# A helical minibinder against a streptococcal PEGA domain protein

The target was a PEGA domain-containing protein from Streptococcus, and the binder was a helical miniprotein of 85 residues.

Target sequence: MSEITVSRQTGLVGVLMKVNVYINGECVANLSKDETVTLPLPEGLDMVKLYVDQRGAFTRSKEVIVKAGQTAVIKASAMKTLLGIFGKILGIPYLSIEVTD

Starting binder: SLREYMERVIRDVLEKDGVKVRDYIIEGVADFAARAVLREFRRRKLSEDEKKEVILENLDDAISFTQALQELADEFDERRGIRPN

Predicted starting complex, target first:
């Protein structure tokens, strides 16, 4: 089995825009609210580096390692968006990824 | 008006998801977002596509900000023994 599952569970954070999914640096999917997709791994690989963003690098999640058969759940923090705006902290990642089996 | 449009969109998104937010928060973020959009429109000459993008970006930020403020207000009420609503 050379697939992973990616599920967007970000609630209202960033809701008007899609979340871009990157596998080993290449954008392979764009997810709407609550969307789940199954993505093939590059040939010969049983794990990949995955991150997500919306509209640019300063909203990018931290990278995670996802193994074949696992599920990457994309989460978002409304509080981190507030901290970025009021604290004027550019590049606070409000998107994160939780890996489950 | 732009503020009224943005407020309506924010309320529609919240209603669709069943999320309750205090009215004063919705009103405040809609006003803030509309002012931010209008400042950008005055600062730069934008194509129609660019104007739509500016509005969309500020709507998205406003919705996220609305949720963040609601969480803060709930936390304050909980610390003081006050229940939201």
């Amino acid at each position: 089995m050379s697939e992973i599952t990616v599920s967007r569970q970000t609630g209202l954070v960033g809701v008007l825009m899609k979340v871009n999914v990157y596998i080993n640096g290449e954008c392979v999917a764009n997810l709407s609210k609550d969307e789940t997709v199954t993505l093939p791994l590059p040939e010969g690989l049983d794990m990949v580096k995955l991150y997500v963003d919306q509209r640019g690098a300063f909203t990018r999640s931290k990278e995670v390692i996802v193994k074949a058969g696992q599920t990457a759940v994309i989460k978002a923090s409304a509080m981190k968006t507030l901290l970025g705006i009021f604290g004027k902290i550019l590049g606070i990642p409000y998107l994160s990824i939780e890996v489950t089996d | 008006s732009l503020r009224e449009y943005m407020e309506r969109v924010i309320r529609d998104v919240l209603e669709k998801d069943g999320v309750k937010v205090r009215d004063y928060i919705i009103e405040g973020v809609a006003d803030f977002a509309a002012r931010a959009v209008l400042r950008e429109f005055r600062r730069r000459k934008l194509s129609e596509d660019e104007k739509k993008e500016v509005i969309l970006e500020n709507l998205d930020d406003a919705i996220s900000f609305t949720q963040a403020l609601q969480e803060l207000a709930d936390e304050f009420d909980e610390r003081r023994g006050i229940r939201p609503n």

The site had a loop side and a helical side. The target's loops supplied L12, V13, G14, V15, L16 and M17, along with K33, Q54, R55 and Y94, while its helical surface presented A78, M79, T81, L82 and I85. All structures and binding effects here were model predictions, and experiments might show otherwise. Each round made one change to the parent sequence, meaning the best design up to that point.

## The binder's helices

Round 1 tried A68I, placing a larger, branched side chain on the binder's third helix. The starting design had no reliable placement on the target, so A68 had no assignable contacts. The predicted effect was neutral, and alanine stayed. The variant's placement was just as uncertain, leaving nothing structural to interpret.

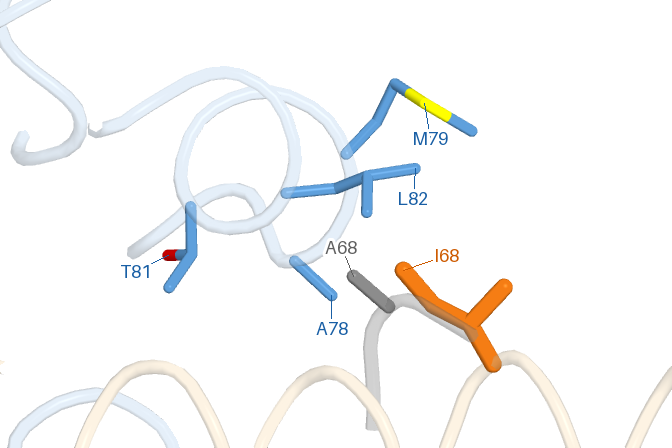
Binder change A68I, with the old side chain in gray, the new one in orange, and target A78, M79, T81 and L82 in blue. Only one of the repeated predictions is pictured each time, with dashes for its possible hydrogen bonds; the description keeps to bonds found in a majority of the models.

Round 2 shortened a side chain earlier in the same helix with L56V, again with the old residue's partners unknown. The variant was predicted to bind about as well as the parent sequence and was set aside. It too lacked a dependable binding mode.

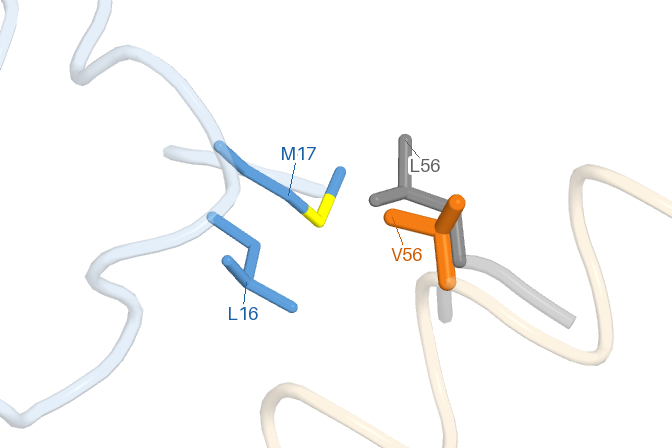
Binder change L56V beside target L16 and M17.

In round 3, F65M replaced an aromatic residue whose contacts were likewise undefined. The design was predicted to bind better and became the parent sequence. The complex now had a defined arrangement, with M65 against target L82, I85 and F86. Flexible methionine may have fitted this hydrophobic patch more easily than a rigid ring.

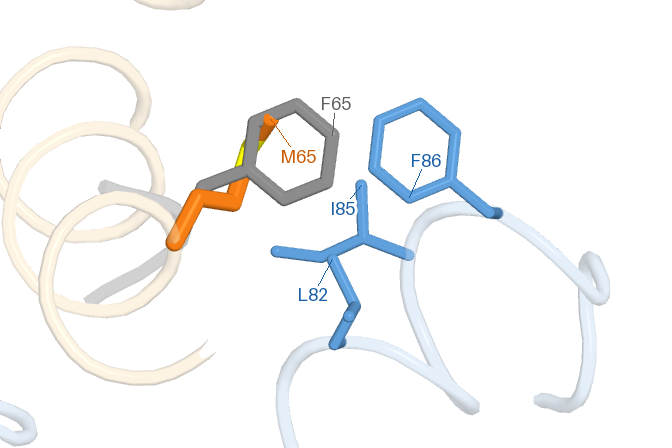
Binder change F65M with target L82, I85 and F86.

Round 4 moved to the second helix with F32Y, where phenylalanine lay against target I85 and F86. Predicted binding was essentially unchanged, and F32 was retained. Tyrosine kept the contact with I85 but not F86, suggesting that the latter contributed little from this position.

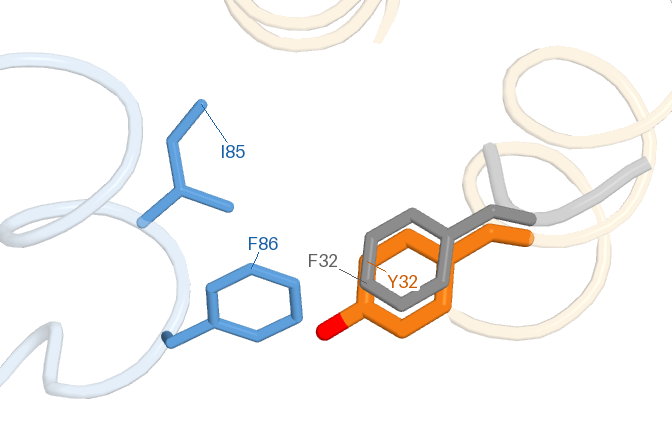
Binder change F32Y near target I85 and F86.

## Around the rim

Round 5 removed a charge from the third helix with E57N. The glutamate had packed against target M17 and R55, with a backbone hydrogen bond to R55. The predicted effect was neutral, so the change was dropped. Asparagine left M17 but still touched and hydrogen-bonded to R55, apparently an even trade.

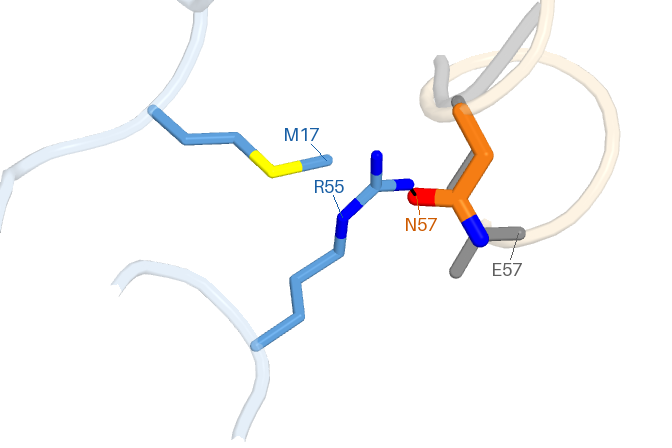
Binder change E57N alongside target M17 and R55.

Round 6 tested V19W in a binder loop, where valine rested on target L12. The variant was predicted to bind much as before, and valine stayed. Tryptophan only grazed L12, and binder L14 picked up a contact with that residue. Binder S64 and Q67 lost their hydrogen bonds to the backbone of target G14 and L12, respectively, so gains and losses may have offset each other.

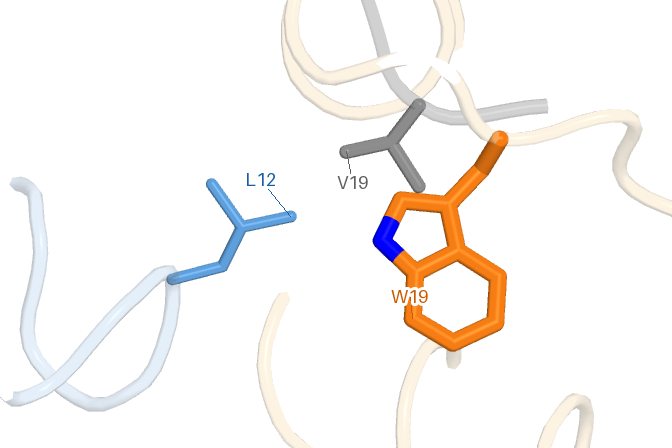
Binder change V19W next to target L12.

Round 7 reversed a charge with E71R, at a third-helix position with no persistent target contact. The predicted effect was negligible, and the parent sequence stood. Arginine found no stable partner either. The same hydrogen bonds from binder S64 and Q67 disappeared, again without an evident cost.

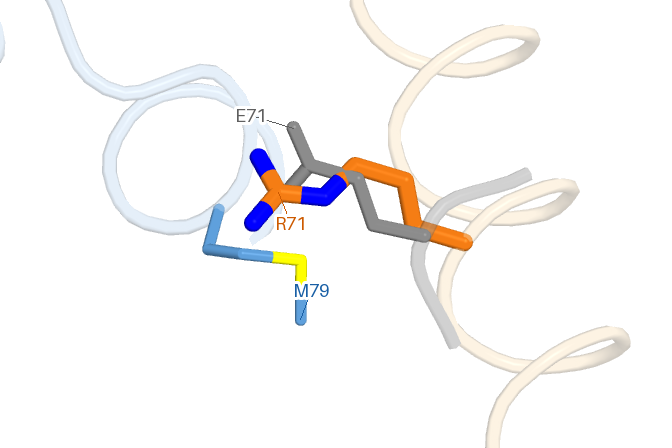
Binder change E71R shown with target M79.

## The third helix and the target's L12 loop

Round 8 made A68G, deleting a methyl group that sat against target A78, M79 and L82. The predicted effect was positive, and G68 was carried forward with M65. Glycine made only glancing contact with those residues. Since it usually destabilizes a helix, the benefit plausibly came from relieving a tight approach to the target. Isoleucine's neutrality in round 1 could have reflected the lack of a settled interface to disturb.

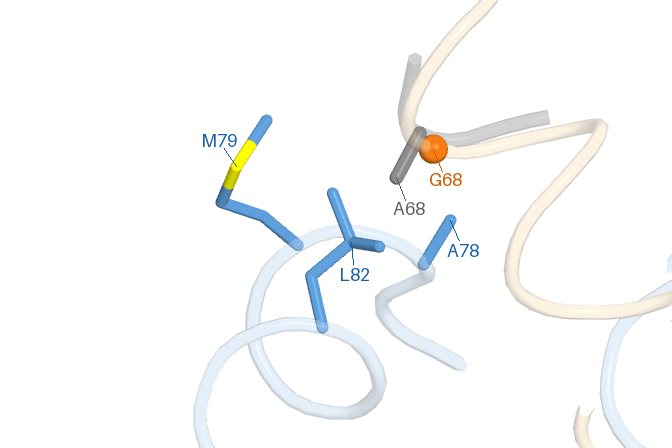
Binder change A68G facing target A78, M79 and L82.

Round 9 introduced I63R where isoleucine nestled against target L12, V15 and L16. The variant was predicted to bind far worse and was rejected. It could no longer be placed reliably, probably because a long, charged side chain was a poor partner for this hydrophobic cluster.

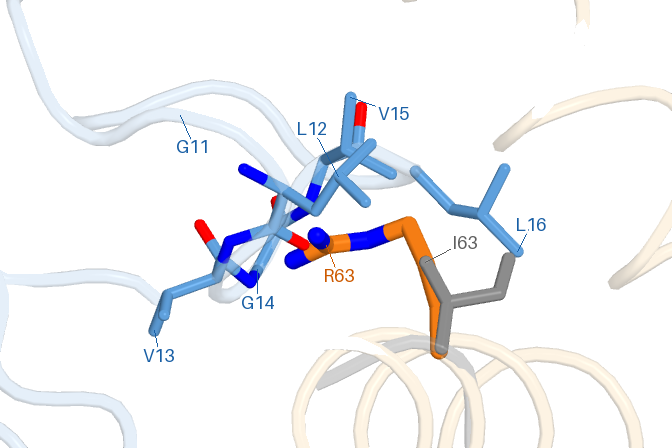
Binder change I63R, laid onto the earlier design's pose, with target residues G11 through L16.

Round 10 repeated V19W, now with G68 present and with valine still touching target L12. This time the predicted effect was negative, and valine was kept. The variant had no well-defined binding mode, so contacts could not explain the difference from round 6. Tolerance for bulk here seemed to depend on the rest of the binder.

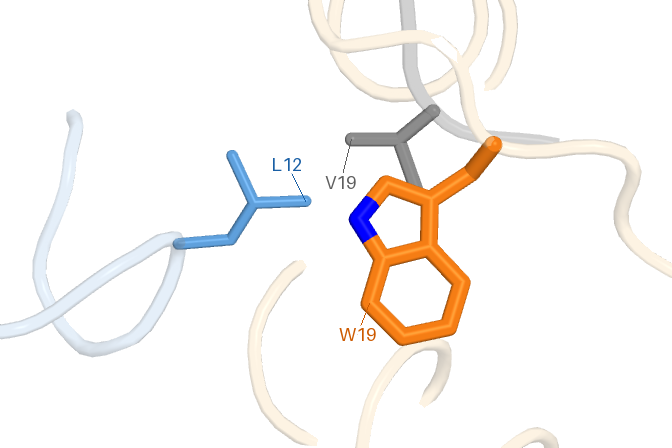
Binder change V19W and target L12.

In round 11, Q67F replaced a glutamine that packed against target L12 and A78 and hydrogen-bonded to the L12 backbone. The design was predicted to bind worse and was not kept. Its position on the target became uncertain. Phenylalanine could not form the hydrogen bond, and its ring may have fitted too poorly to compensate.

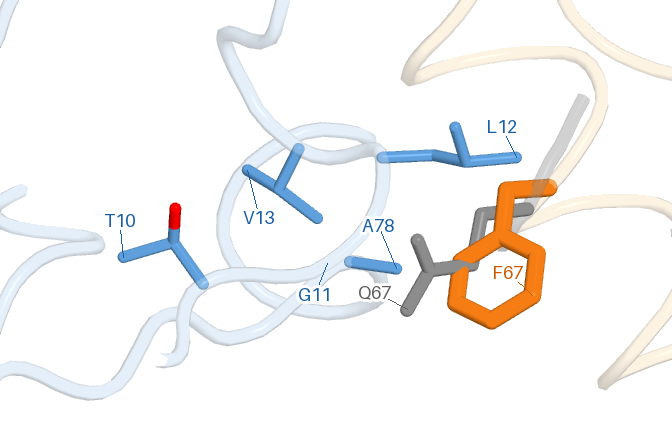
Binder change Q67F among target T10, G11, L12, V13 and A78.

Round 12 lengthened an acidic side chain with D61E. The aspartate had formed a salt bridge with target R55 and touched I85. Predicted binding stayed about level, and D61 remained. Glutamate kept the I85 contact but lost the salt bridge, and binder E57 lost its backbone hydrogen bond to R55. These polar links therefore appeared dispensable.

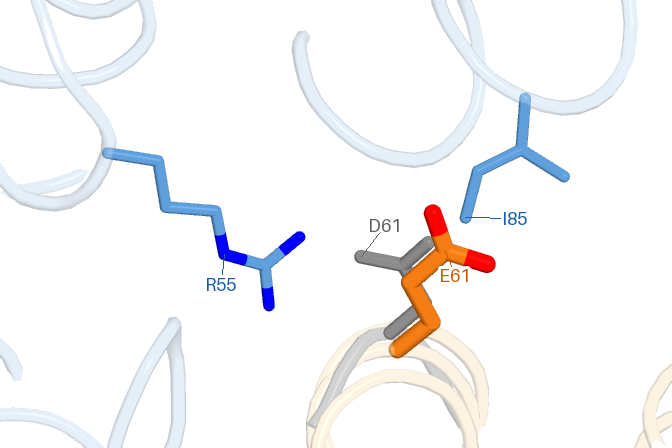
Binder change D61E with target R55 and I85.

Round 13 tried Q67L, again removing the glutamine that contacted target L12 and A78 and bonded to the L12 backbone. The predicted effect was positive, and L67 joined the parent sequence. Leucine lay against target L12 and V13, and the binder's own V13 reached target L12. Meanwhile, binder F32 left target I85 and F86, and binder E57 stopped packing against R55. Set beside round 11, this suggested that a compact aliphatic group could repay the lost hydrogen bond where an aromatic ring could not.

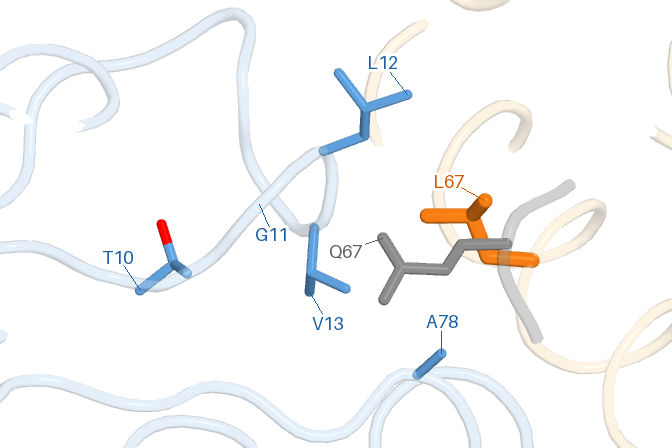
Binder change Q67L among target T10, G11, L12, V13 and A78.

## Opposite target L16 and M17

Round 14 made L56A, trimming a leucine that covered target L16 and M17. The variant was predicted to bind worse, so leucine stayed. Alanine only brushed L16, although binder E57 regained its contact with target R55. Lost hydrophobic packing was the likely cause. Valine had been neutral here, but it retained more bulk and was tested before the interface was defined.

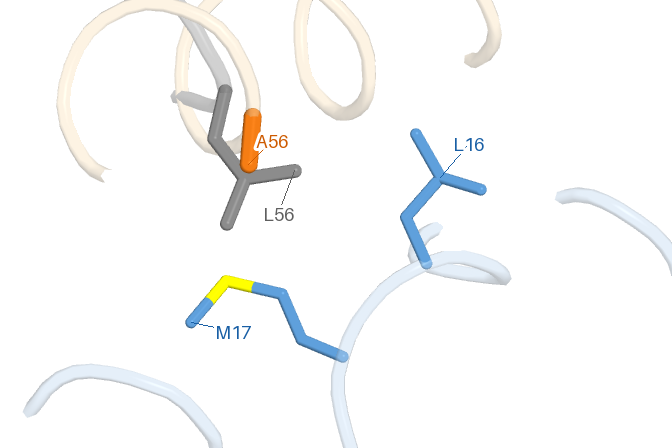
Binder change L56A beside target L16 and M17.

Round 15 exchanged an acid for its amide with D60N. The aspartate had packed against target G14 and L16 and hydrogen-bonded to the backbone of V15 and L16. The design was predicted to bind far better and became the parent sequence.

Asparagine preserved those interactions, reached target M17 and added a hydrogen bond to Q54. Binder E57, S64 and M65 gained packing against target R55, V13 and L82, respectively, while binder V13 left target L12. An amide can donate as well as accept hydrogen bonds and costs less to bury than a carboxylate, which probably suited this largely nonpolar loop.

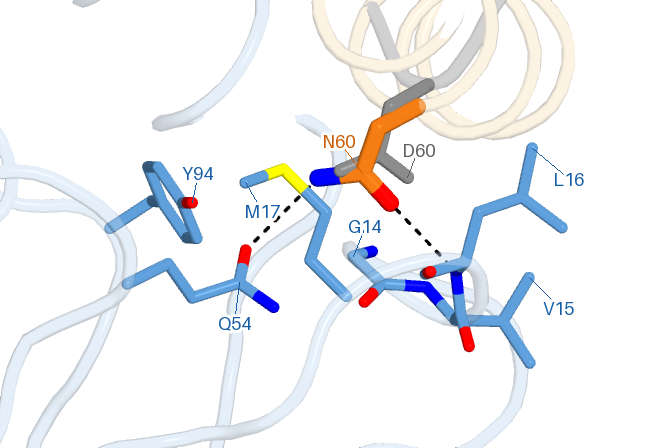
Binder change D60N with target G14, V15, L16, M17, Q54 and Y94.

## Toward the target's helical surface

Round 16 tested G68W, where glycine lightly touched target A78, M79 and L82. The predicted effect was strongly negative, and glycine was retained. Tryptophan packed against M79 and L82, and binder L56 gained contact with target M17. However, binder N60 lost its bond to target Q54, and binder S64 lost its hold on target V13 and the G14 backbone. The large ring seemed to shift the helix out of its fit with the loop.

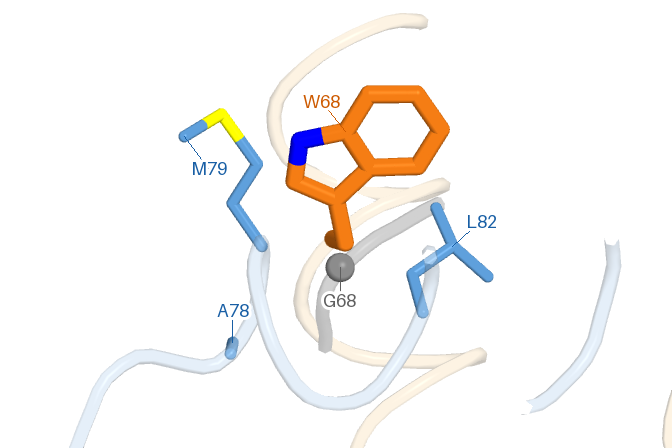
Binder change G68W facing target A78, M79 and L82.

Round 17 made E75M farther along the third helix, where glutamate had no lasting contact with the target. The predicted effect was neutral, and the change was not adopted. Methionine also found no steady partner, consistent with a position outside the interface.

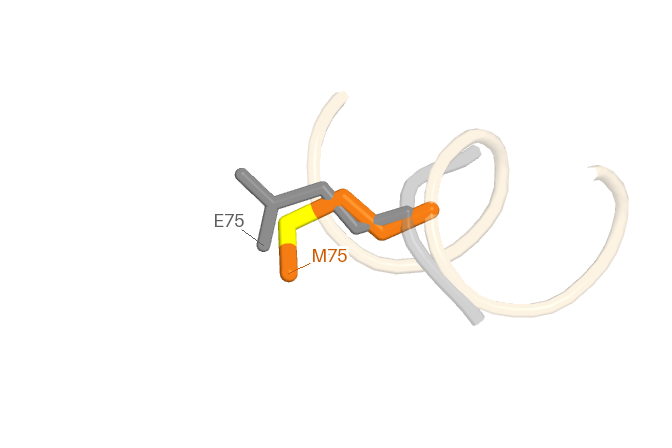
Binder change E75M, with no target residue close enough to draw.

In round 18, L67Y replaced the leucine lying against target L12 and V13. The variant was predicted to bind far worse and was discarded. Tyrosine kept L12 but lost V13. Together with the phenylalanine result, this pointed to a space poorly shaped for a flat aromatic ring.

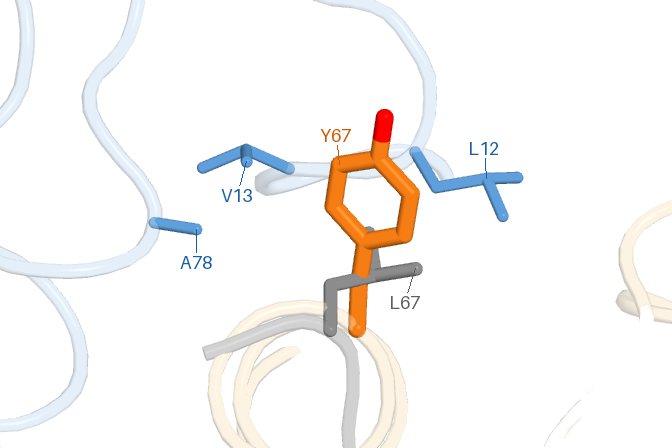
Binder change L67Y near target L12, V13 and A78.

Round 19 tried S64W. The serine had touched target V13 and T81 and hydrogen-bonded to the G14 backbone. The predicted effect was strongly negative, so serine stayed. Tryptophan spread across target V13, A78, G84, I85, K88 and Y94, while binder L59 reached target L16 and binder D61 formed a salt bridge with K88. Yet the serine's hydrogen bond was gone, binder N60 lost target M17 and Q54, and binder M65 lost target L82. The added bulk probably displaced interactions worth more than those it created.

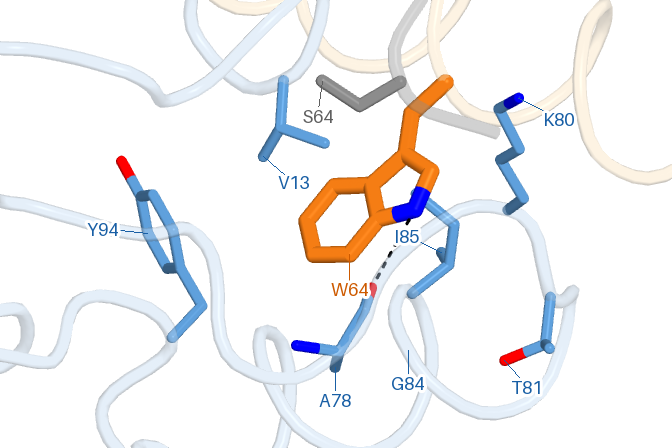
Binder change S64W with target V13, A78, K80, T81, G84, I85 and Y94.

## The whole interface

The best design was the one from round 15, carrying D60N+F65M+Q67L+A68G. It was predicted to bind far better than the start, with a confidently modelled interface.

Final binder: SLREYMERVIRDVLEKDGVKVRDYIIEGVADFAARAVLREFRRRKLSEDEKKEVILENLNDAISMTLGLQELADEFDERRGIRPN

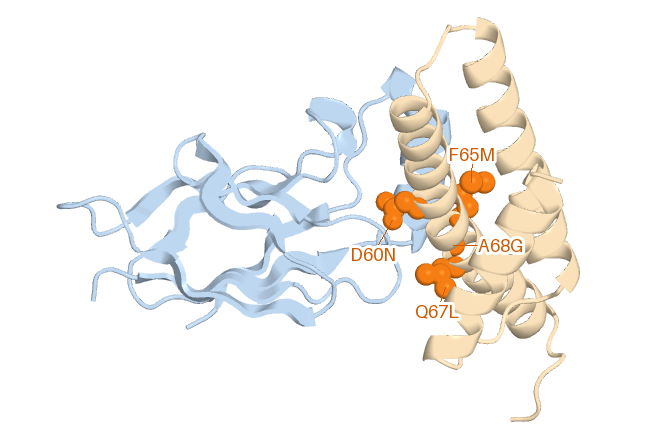
The final complex, with the target in pale blue, the binder in pale orange, and side chains that differ from the start as orange spheres.

The predictions favored a binder whose third helix spanned both sides of the site. Against the target's L12 to M17 loop, they preferred the aliphatic binder residues L56, I63 and L67. Compact polar side chains sat between these: N60 and S64 hydrogen-bonded to the loop backbone, and the neutral amide of N60 also reached target Q54. On the helical side, they favored flexible M65 against target L82 and I85, and glycine at binder position 68.

Other binder residues completed the interface, with V19 and D17 on target L12, D17 salt-bridged to target K33, and L69 on target L82, although D17 and L69 were never varied. The changes tried at binder positions 32, 57, 61, 71 and 75 made little predicted difference. The things to avoid were arginine at 63, truncation to alanine at 56, aromatic rings at 67, and tryptophan at 64, 68 or, less consistently, 19. Overall, the predictions favored a close fit and hydrogen bonds to the target's loops over extra contact from bulky side chains.